The binder, an antibody Fv, covers a mostly hydrophobic helical face and adjoining aspartate-rich loops on a response regulator from Reichenbachiella sp. ABR2-5. All structures and effects on binding here come from computation rather than measurement.

Target, possibly a single domain of the protein: MRVLIVDDSVYSIALIGLIVKRKGHEVVGETKNGEEAAAMIKELKPDIVTLDNMLNDIDGTDVLAKLEGDFNPNQFIVISGSYEESVLAEYKKFGITRFLKKPFEPQELEEALEKAAGSLLTK

Starting design: VH: QVQLKQSGPGLVAPSQSLSITCTVSGFSLLEYHVSWVRQPPGKGLEWLGVILVDGNTFYNSALKSRLTISKDNSKSQVFLKMNSLQSEDTARYYCASHYGDEPLGKYWGQGTSVTVSA VL: DVLMTQSPLSLPVSLGDQASISCRSSQSLARYKKPSLVEWYLQKPGQSPKLLIYKVSNRFSGVPNRFSGSGSGTDFTLKISRVEAEDLGVYYCFQSEKEPYTFGGGTKLEIK

The two are predicted to dock like this:
Amino acid sequence: MRVLIVDDSVYSIALIGLIVKRKGHEVVGETKNGEEAAAMIKELKPDIVTLDNMLNDIDGTDVLAKLEGDFNPNQFIVISGSYEESVLAEYKKFGITRFLKKPFEPQELEEALEKAAGSLLTK
Amino acid sequence: QVQLKQSGPGLVAPSQSLSITCTVSGFSLLEYHVSWVRQPPGKGLEWLGVILVDGNTFYNSALKSRLTISKDNSKSQVFLKMNSLQSEDTARYYCASHYGDEPLGKYWGQGTSVTVSA
Amino acid sequence: DVLMTQSPLSLPVSLGDQASISCRSSQSLARYKKPSLVEWYLQKPGQSPKLLIYKVSNRFSGVPNRFSGSGSGTDFTLKISRVEAEDLGVYYCFQSEKEPYTFGGGTKLEIK
Repeated sequence: MRVLIVDDSVYSIALIGLIVKRKGHEVVGETKNGEEAAAMIKELKPDIVTLDNMLNDIDGTDVLAKLEGDFNPNQFIVISGSYEESVLAEYKKFGITRFLKKPFEPQELEEALEKAAGSLLTK
Repeated sequence: QVQLKQSGPGLVAPSQSLSITCTVSGFSLLEYHVSWVRQPPGKGLEWLGVILVDGNTFYNSALKSRLTISKDNSKSQVFLKMNSLQSEDTARYYCASHYGDEPLGKYWGQGTSVTVSA
Repeated sequence: DVLMTQSPLSLPVSLGDQASISCRSSQSLARYKKPSLVEWYLQKPGQSPKLLIYKVSNRFSGVPNRFSGSGSGTDFTLKISRVEAEDLGVYYCFQSEKEPYTFGGGTKLEIK
């Protein structure tokens, strides 16, 4: 699977990237900025996107809004330090069902990647 | 039971190279980032750089040309190398580990005292 | 580079006093909807630095609640409500938001 990492922390990007590669996936891009993330999703057409809820410039929900419905919700794993019901509800409006709370155990991301990859293959 | 144990030379001649090893236990270098910090005698702390879990590095811009941070994950070791030492590089050198998005960790090595003298 | 300026450089106190240490950055450290990446460390003589506060106001595990941090933008403060003997030493602020990361010059908390 081709994975785009969207997170405003170089430390999170490094950890997510290591786990993605260890599970046999490819990191096709990384960005800290939500405006850039929306453009990169359109350009790179990744299979999976790991999306931080708060980025340097905008929220993760704003990234999804900028895609104007031109995305498969099953491609996204939203990763957030905030796990409030109101935040989760906003993502569910976009059809997002995959969430991880920061800090996460490496195994939790490994499992989320496996489930996302399996879902995308079976359509 | 988390430890960062440092080793390296205490006395170095001018223009020579410094090499310090930080050996970690109680956590994996695949999970924790490691920073280096130094402190000249009687003076404040100076951040030197960091090596991330994936091996990427960031350095203090003033020292970048002389400084290399590397690691061996299988040996649980992080290395600091600094070239062309001068008397101004006399300091206590620390490694520190941190997890997730925090740049300095909750664990520090004991420090290695390095003296640069003719 | 972001310069972190601490004041005072030396802070003489009696045990039980309140102490307040200021740290000012040369550039704004404000972040989009997140606390600034400002930390406070205590270093006692002959010891490694110890983390007290991270992200401006969060106490690290095991740090007594007499320590508190506050601030935003360019101005950050560490307060100790009742100084104890174990609190004596040199305090450093630190920013890890803009590379290269930088420490303040230190504030020595000492007995009058």

Residues are numbered sequentially along each chain, not by an antibody convention. Each mutant is built on and compared with the incumbent, the best design so far.

## Mutant 1

Problem: Do arginine in place of light-chain Lys34 and alanine in place of light-chain Phe60 strengthen or weaken the predicted complex?

Solution: They strengthen it, and both are carried forward. In CDR-L1, Arg34 keeps lysine's salt bridge to target Asp8, loses the one to Asp52, and shifts a hydrogen bond from the backbone of Met54 to that of Leu55. Position 60, in CDR-L2, makes no steady target contact either way. These contacts do not explain the gain.

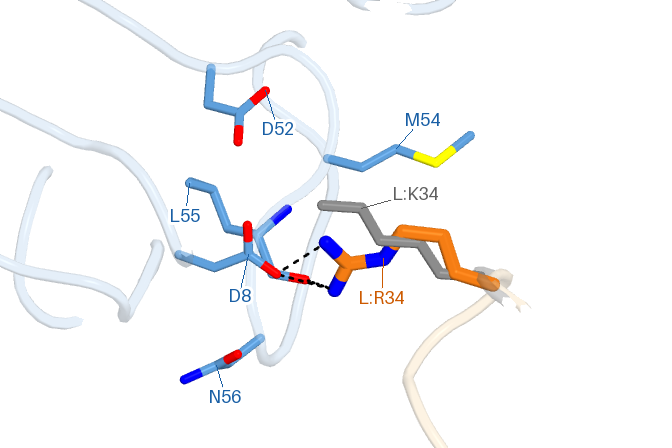
Arginine in place of light-chain Lys34 near target Asp8, Asp52, Met54 and Leu55, with the old side chain gray, the new orange and the target blue. These views use one predicted model apiece and draw its polar contacts as dashes; the text follows the consensus of the predictions, so the two can differ.

## Mutant 2

Problem: Would you expect valine in place of heavy-chain Leu52 to destabilise the complex?

Solution: Yes, the model predicts a less stable complex. This CDR-H2 leucine rests against target Tyr11 and Ala14, while valine reaches only Tyr11. One carbon shorter, it probably leaves a gap against the helix.

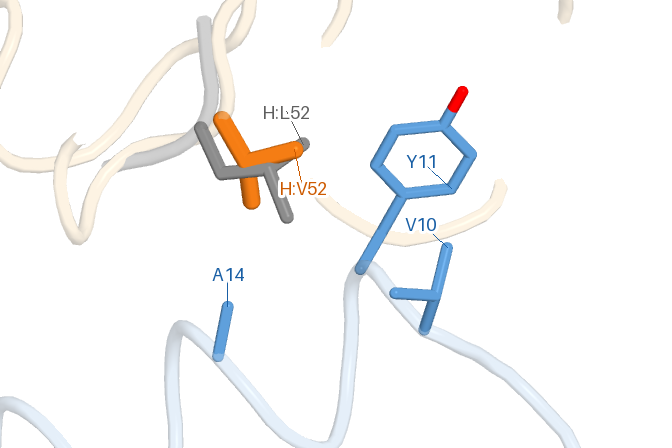
Valine in place of heavy-chain Leu52, near target Tyr11 and Ala14.

## Mutant 3

Problem: Is predicted binding up, down or flat with methionine in place of heavy-chain Glu31 and leucine in place of heavy-chain His98?

Solution: Far down. Position 31 (CDR-H1) still meets target Pro106, and position 98 (CDR-H3) still meets target Tyr11. Around that tyrosine, heavy-chain His33 and Val50 gain contacts while heavy-chain Leu104 loses its own. Two polar side chains turn hydrophobic, but the contacts offer no clear cause for so large a drop.

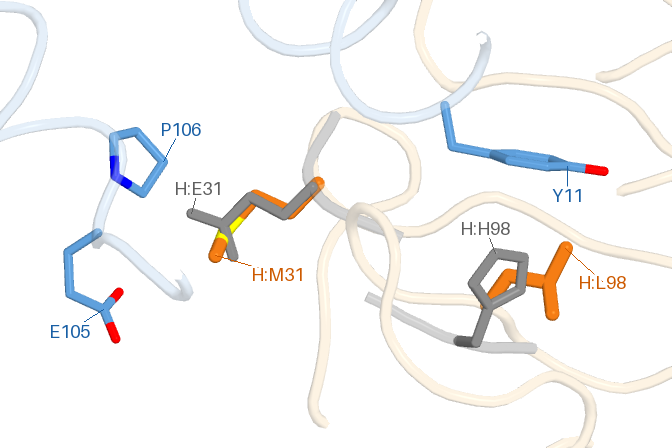
Methionine and leucine in place of heavy-chain Glu31 and His98, near target Tyr11 and Pro106.

## Mutant 4

Problem: With tryptophan in place of heavy-chain Asp54, is the mutant predicted to bind more tightly than the incumbent?

Solution: No, far less tightly. The aspartate in CDR-H2 lies against target Ala14; with tryptophan, the model cannot place the antibody reliably. A hydrophobic group may be a poor substitute for the acid here, though no dependable contacts show why.

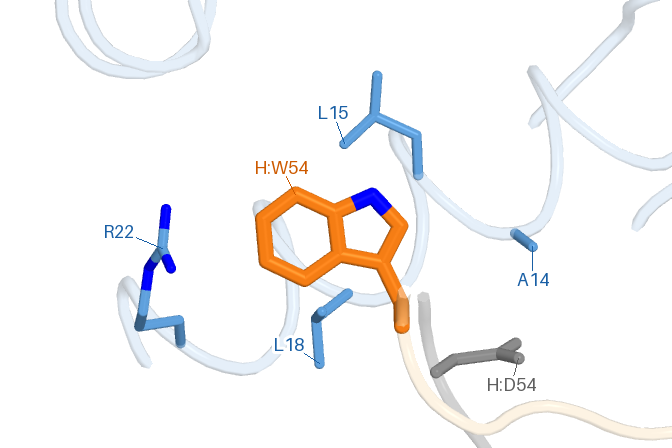
Tryptophan in place of heavy-chain Asp54, near target Ala14 and Leu18.

## Mutant 5

Problem: In the model, does histidine in place of light-chain Tyr101 tighten or loosen the complex?

Solution: It tightens the modelled complex and is carried forward. Both side chains hydrogen-bond from CDR-L3 to target Tyr11, and heavy-chain His33 now bonds to that residue's backbone. The smaller ring may let Tyr11 settle better between the two chains.

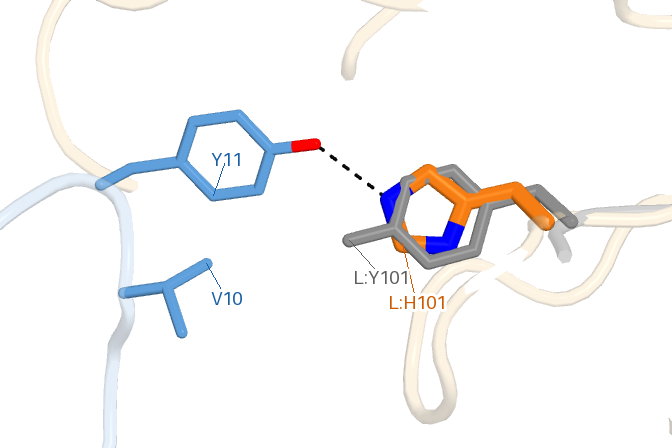
Histidine in place of light-chain Tyr101, near target Val10 and Tyr11.

## Mutant 6

Problem: Would ordering arginine in place of heavy-chain Phe58, arginine in place of light-chain Tyr32 and lysine in place of light-chain Arg34 give me a better predicted binder?

Solution: Yes, and this mutant becomes the incumbent. Arg58 in CDR-H2 keeps phenylalanine's contact with target Val10. Arg32 lies along target Asn56 to Ile58 as tyrosine did, adding backbone hydrogen bonds and a salt bridge to Asp59. Lys34 recovers its salt bridge to target Asp52, while heavy-chain Asp101 loses a hydrogen bond to target Ser9. Positive charge plausibly suits the acidic loops, but no single change can take the credit.

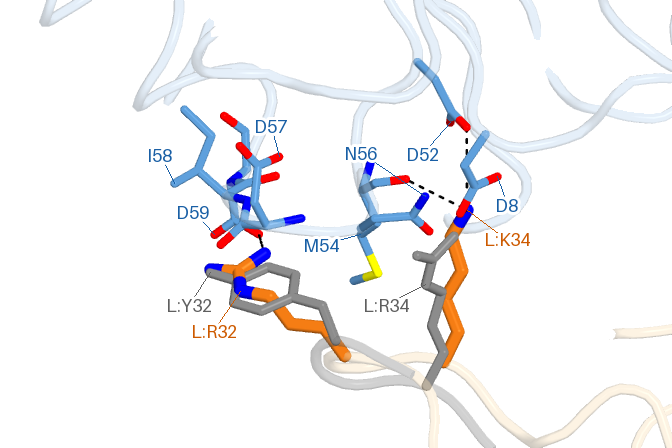
Arginine and lysine in place of light-chain Tyr32 and Arg34, near target Asp8, Asp52 and Asp59.

## Mutant 7

Problem: Do tyrosine in place of heavy-chain Leu30, alanine in place of light-chain Lys33 and serine in place of light-chain Glu99 strengthen or weaken the predicted complex?

Solution: They weaken it. Tyr30 keeps leucine's contact with target Leu18 and also reaches Arg22. Ala33, however, gives up a salt bridge to target Asp59 and only grazes Met54. Ser99 loses a faint contact with target Val10, which heavy-chain Arg58 also leaves. The lost salt bridge is a plausible cost, though it is not isolated.

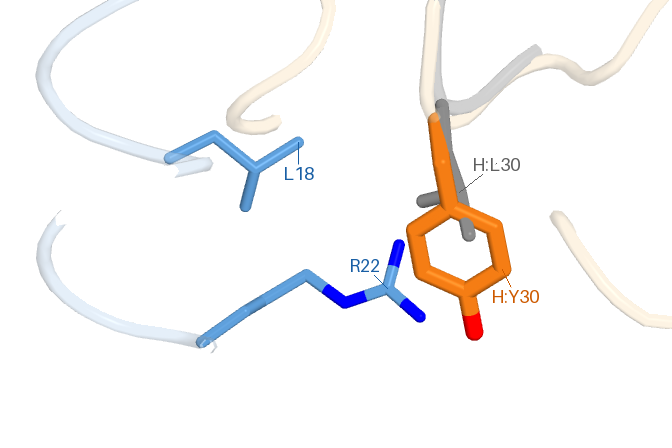
Tyrosine in place of heavy-chain Leu30, near target Leu18 and Arg22.

## Mutant 8

Problem: Would you expect methionine in place of heavy-chain Glu31, glycine in place of light-chain Arg31 and asparagine in place of light-chain Lys33 to destabilise the complex?

Solution: Yes, predicted stability falls. Met31 preserves the contact with target Pro106, but Gly31 and Asn33 forfeit salt bridges to target Asp8 and Asp59 respectively. Light-chain Lys34 also loses its hydrogen bond to the backbone of target Met54. Stripping positive charge from CDR-L1 probably weakens its attraction to the acidic loops.

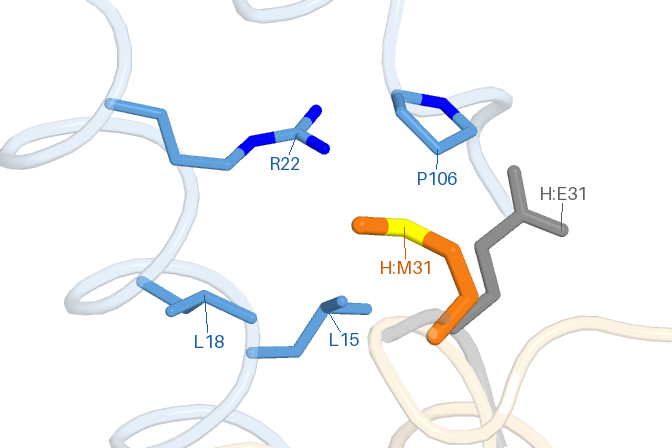
Methionine in place of heavy-chain Glu31, near target Leu18 and Pro106.

## Mutant 9

Problem: Is predicted binding up, down or flat with tryptophans in place of heavy-chain Leu30 and His33, and isoleucine in place of light-chain His101?

Solution: Sharply down. Trp30 still meets target Leu18, but neither Trp33 nor Ile101 keeps its histidine's hydrogen bond to target Tyr11. Heavy-chain Val50 and His98 lose Tyr11 too, heavy-chain Arg58 leaves target Val10, and heavy-chain Glu31 nears the like charge of target Glu105. Together the changes appear to disrupt the pocket around Tyr11.

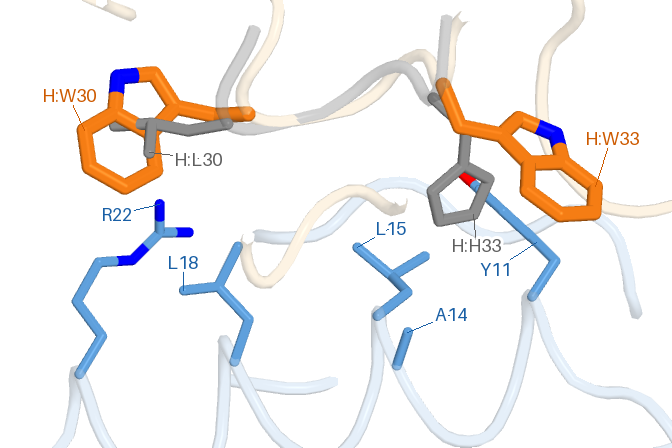
Tryptophans in place of heavy-chain Leu30 and His33, near target Tyr11 and Leu18.

## Mutant 10

Problem: With glutamate in place of heavy-chain Asp54 and lysine in place of heavy-chain Arg58, is the mutant predicted to bind more tightly than the incumbent?

Solution: No, about as tightly, so the incumbent stays. Glu54 extends the contact with target Ala14 to Leu18, and Lys58 meets target Val10 as arginine does. Both changes conserve charge, which may be why they are tolerated.

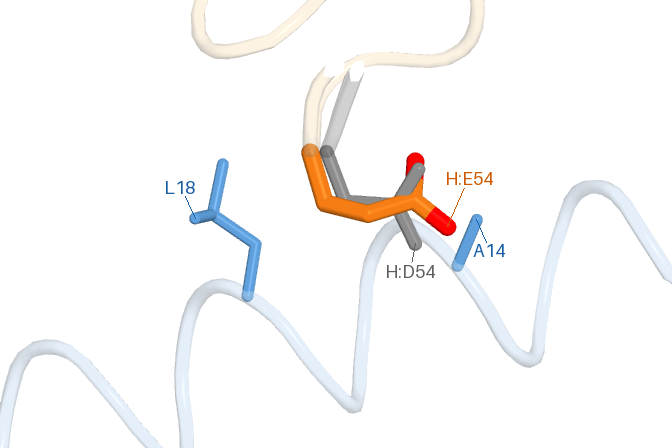
Glutamate in place of heavy-chain Asp54, near target Ala14 and Leu18.

## Mutant 11

Problem: In the model, does glutamate in place of heavy-chain Asp54, on its own, tighten or loosen the complex?

Solution: Neither; the modelled complex holds about as well, and the change is not kept. The longer acid again adds target Leu18 to Ala14, with no evident benefit. This also suggests that Lys58 makes little difference in the previous mutant.

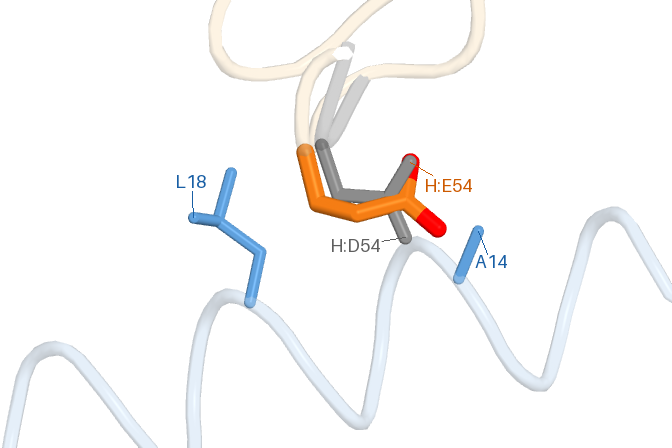
Glutamate in place of heavy-chain Asp54, beside target Ala14 and Leu18.

## Mutant 12

Problem: Would ordering serine in place of heavy-chain His33 and leucine in place of heavy-chain Asp101 give me a better predicted binder?

Solution: No, a much worse one. Ser33 touches target Tyr11 but loses the hydrogen bond to its backbone. In CDR-H3, Leu101 merely rests on target Ser12, where aspartate hydrogen-bonds to it and forms a salt bridge with Lys102. Heavy-chain Tyr99 also loses target Leu15. The missing polar bonds seem to outweigh any relief from removing an acid near target Asp7.

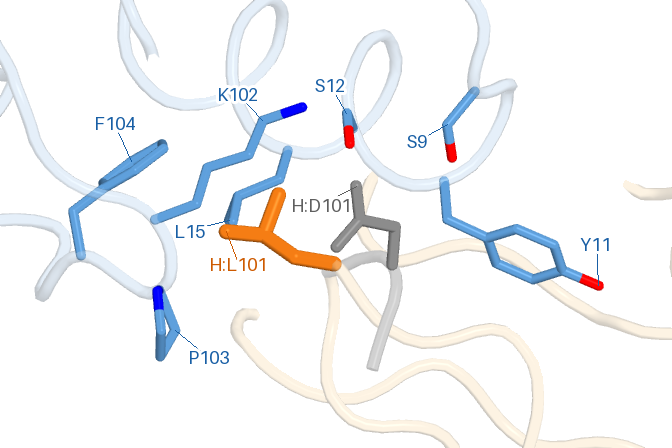
Leucine in place of heavy-chain Asp101, near target Ser12 and Lys102.

## Mutant 13

Problem: Do valine in place of heavy-chain Asp54 and leucine in place of heavy-chain Asp101 strengthen or weaken the predicted complex?

Solution: They weaken it greatly, leaving no trustworthy binding arrangement. Asp54 against target Ala14 and Asp101 against target Ser12 and Lys102 both give way to hydrophobic groups. The result echoes mutants 4 and 12, but cannot divide the blame.

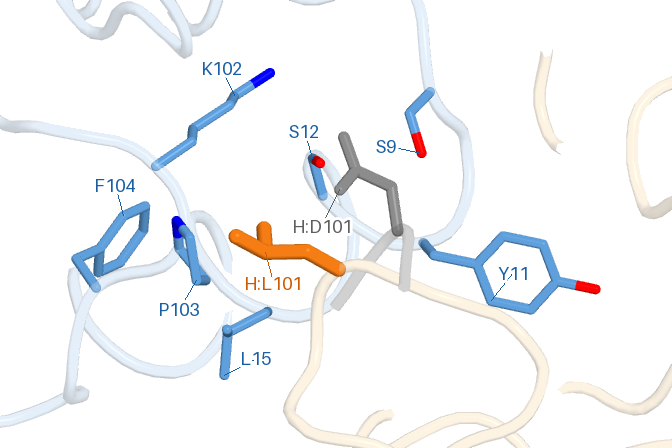
Leucine in place of heavy-chain Asp101, beside target Ser12, Leu15 and Lys102.

## Mutant 14

Problem: Would you expect proline in place of heavy-chain His33 and tyrosine in place of light-chain His101 to destabilise the complex?

Solution: Yes, the predicted complex is less stable. Tyr101 still hydrogen-bonds to target Tyr11, but Pro33 has no donor for that residue's backbone. Heavy-chain Pro103 meets Tyr11 as heavy-chain His98 leaves it, and heavy-chain Asp101 loses its bond to target Ser12. Since tyrosine already trails histidine in mutant 5, proline's own cost is uncertain.

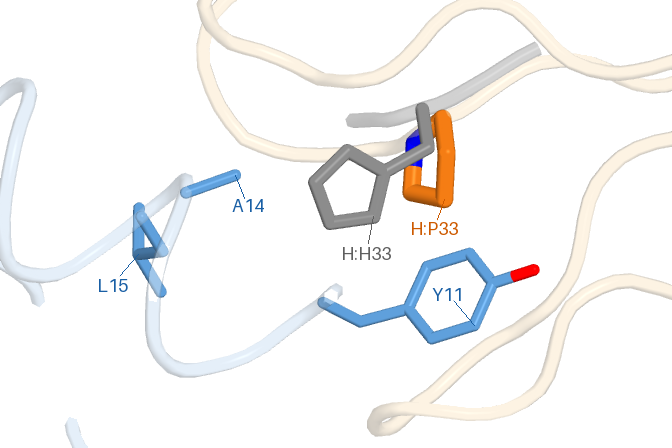
Proline in place of heavy-chain His33, near target Tyr11 and Ala14.

## Mutant 15

Problem: Is predicted binding up, down or flat with tyrosines in place of heavy-chain Leu104 and light-chain Lys34?

Solution: Down. Tyr104 in CDR-H3 loses leucine's slight contact with target Tyr11. Tyr34 stays against target Met54 but surrenders the hydrogen bond to its backbone and the salt bridges to Asp8 and Asp52. New hydrogen bonds between light-chain Arg32 and target Asn56 apparently do not compensate for a neutral ring facing two acids.

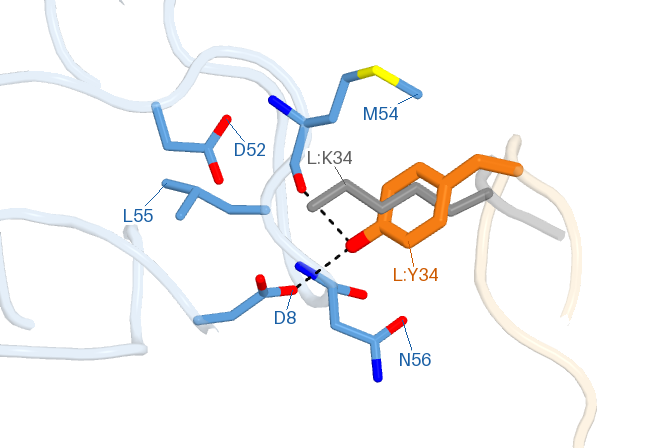
Tyrosine in place of light-chain Lys34, near target Asp8, Asp52 and Met54.

## Mutant 16

Problem: With histidine in place of heavy-chain Asp101, is the mutant predicted to bind more tightly than the incumbent?

Solution: No, far less tightly. Histidine keeps the hydrogen bond to target Ser12 and adds contacts with Leu15, Pro103 and Phe104, but the salt bridge to Lys102 disappears. Heavy-chain Tyr99 loses target Leu15, as it does with leucine here. The site probably needs a small, negative side chain more than extra packing.

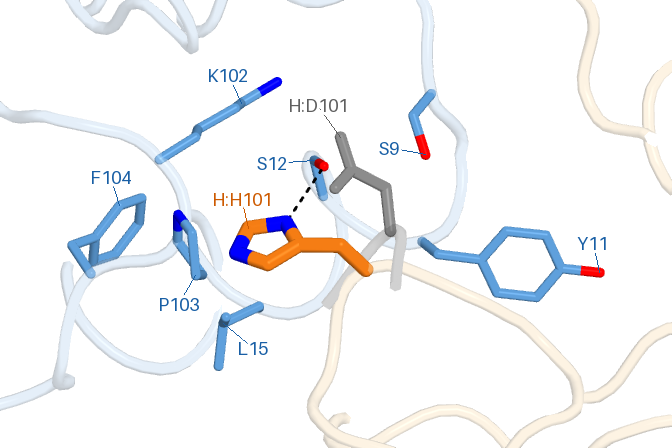
Histidine in place of heavy-chain Asp101, near target Ser12, Leu15, Lys102 and Phe104.

## Mutant 17

Problem: In the model, does tyrosine in place of light-chain Arg32 tighten or loosen the complex?

Solution: Neither; predicted binding is about level, and arginine stays. Tyrosine covers the same target loop, from Asn56 to Asp59, trading arginine's backbone hydrogen bonds and salt bridge for a hydrogen bond to Asp59. Charge thus seems optional here, and the gain in mutant 6 probably owes more to its other changes.

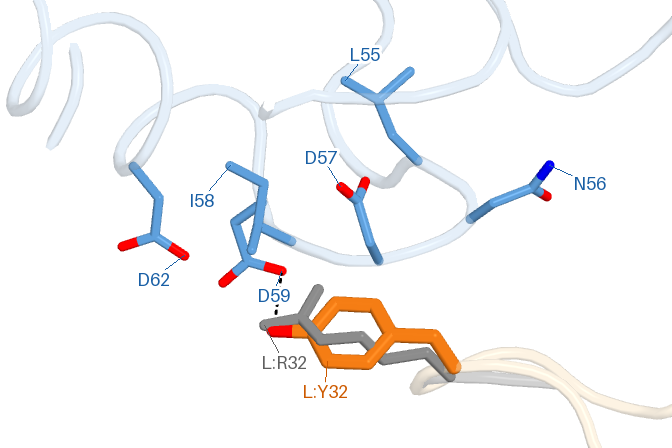
Tyrosine in place of light-chain Arg32, near target Asn56, Asp57, Ile58 and Asp59.

## What the target wants

The best design is mutant 6, which has a confidently modelled interface and is predicted to bind far better than the start. It differs from the start by heavy-chain Arg58 and light-chain Arg32, Ala60 and His101.

Final design: VH: QVQLKQSGPGLVAPSQSLSITCTVSGFSLLEYHVSWVRQPPGKGLEWLGVILVDGNTRYNSALKSRLTISKDNSKSQVFLKMNSLQSEDTARYYCASHYGDEPLGKYWGQGTSVTVSA VL: DVLMTQSPLSLPVSLGDQASISCRSSQSLARRKKPSLVEWYLQKPGQSPKLLIYKVSNRASGVPNRFSGSGSGTDFTLKISRVEAEDLGVYYCFQSEKEPHTFGGGTKLEIK

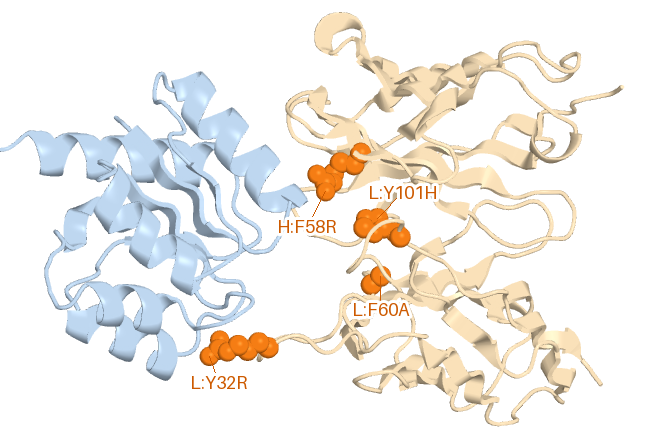
The whole final complex, with the target pale blue, the binder pale orange and side chains that differ from the start as orange spheres.

On the helix, the predictions favor enclosing target Tyr11 with both packing and hydrogen bonds. Histidine is preferred to tyrosine at light-chain 101, and leucine to valine at heavy-chain 52. Heavy-chain His33 and His98 look worth keeping, although neither is changed alone. Heavy-chain Leu30 and Val53 cover the neighbouring hydrophobic surface.

At the acidic loops, the predictions favor positive side chains at light-chain 31, 33 and 34, facing target Asp8, Asp52 and Asp59; this evidence too comes from combined changes. Light-chain 32 accepts arginine or tyrosine, and heavy-chain 58 arginine or lysine.

They also favor two heavy-chain acids: aspartate at 101, paired with target Ser12 and Lys102, and aspartate or glutamate at 54. Avoid hydrophobic or aromatic replacements for those acids, and avoid trading polar bonds around target Tyr11 for bulk. Added contact area alone is a poor guide to predicted binding on this surface.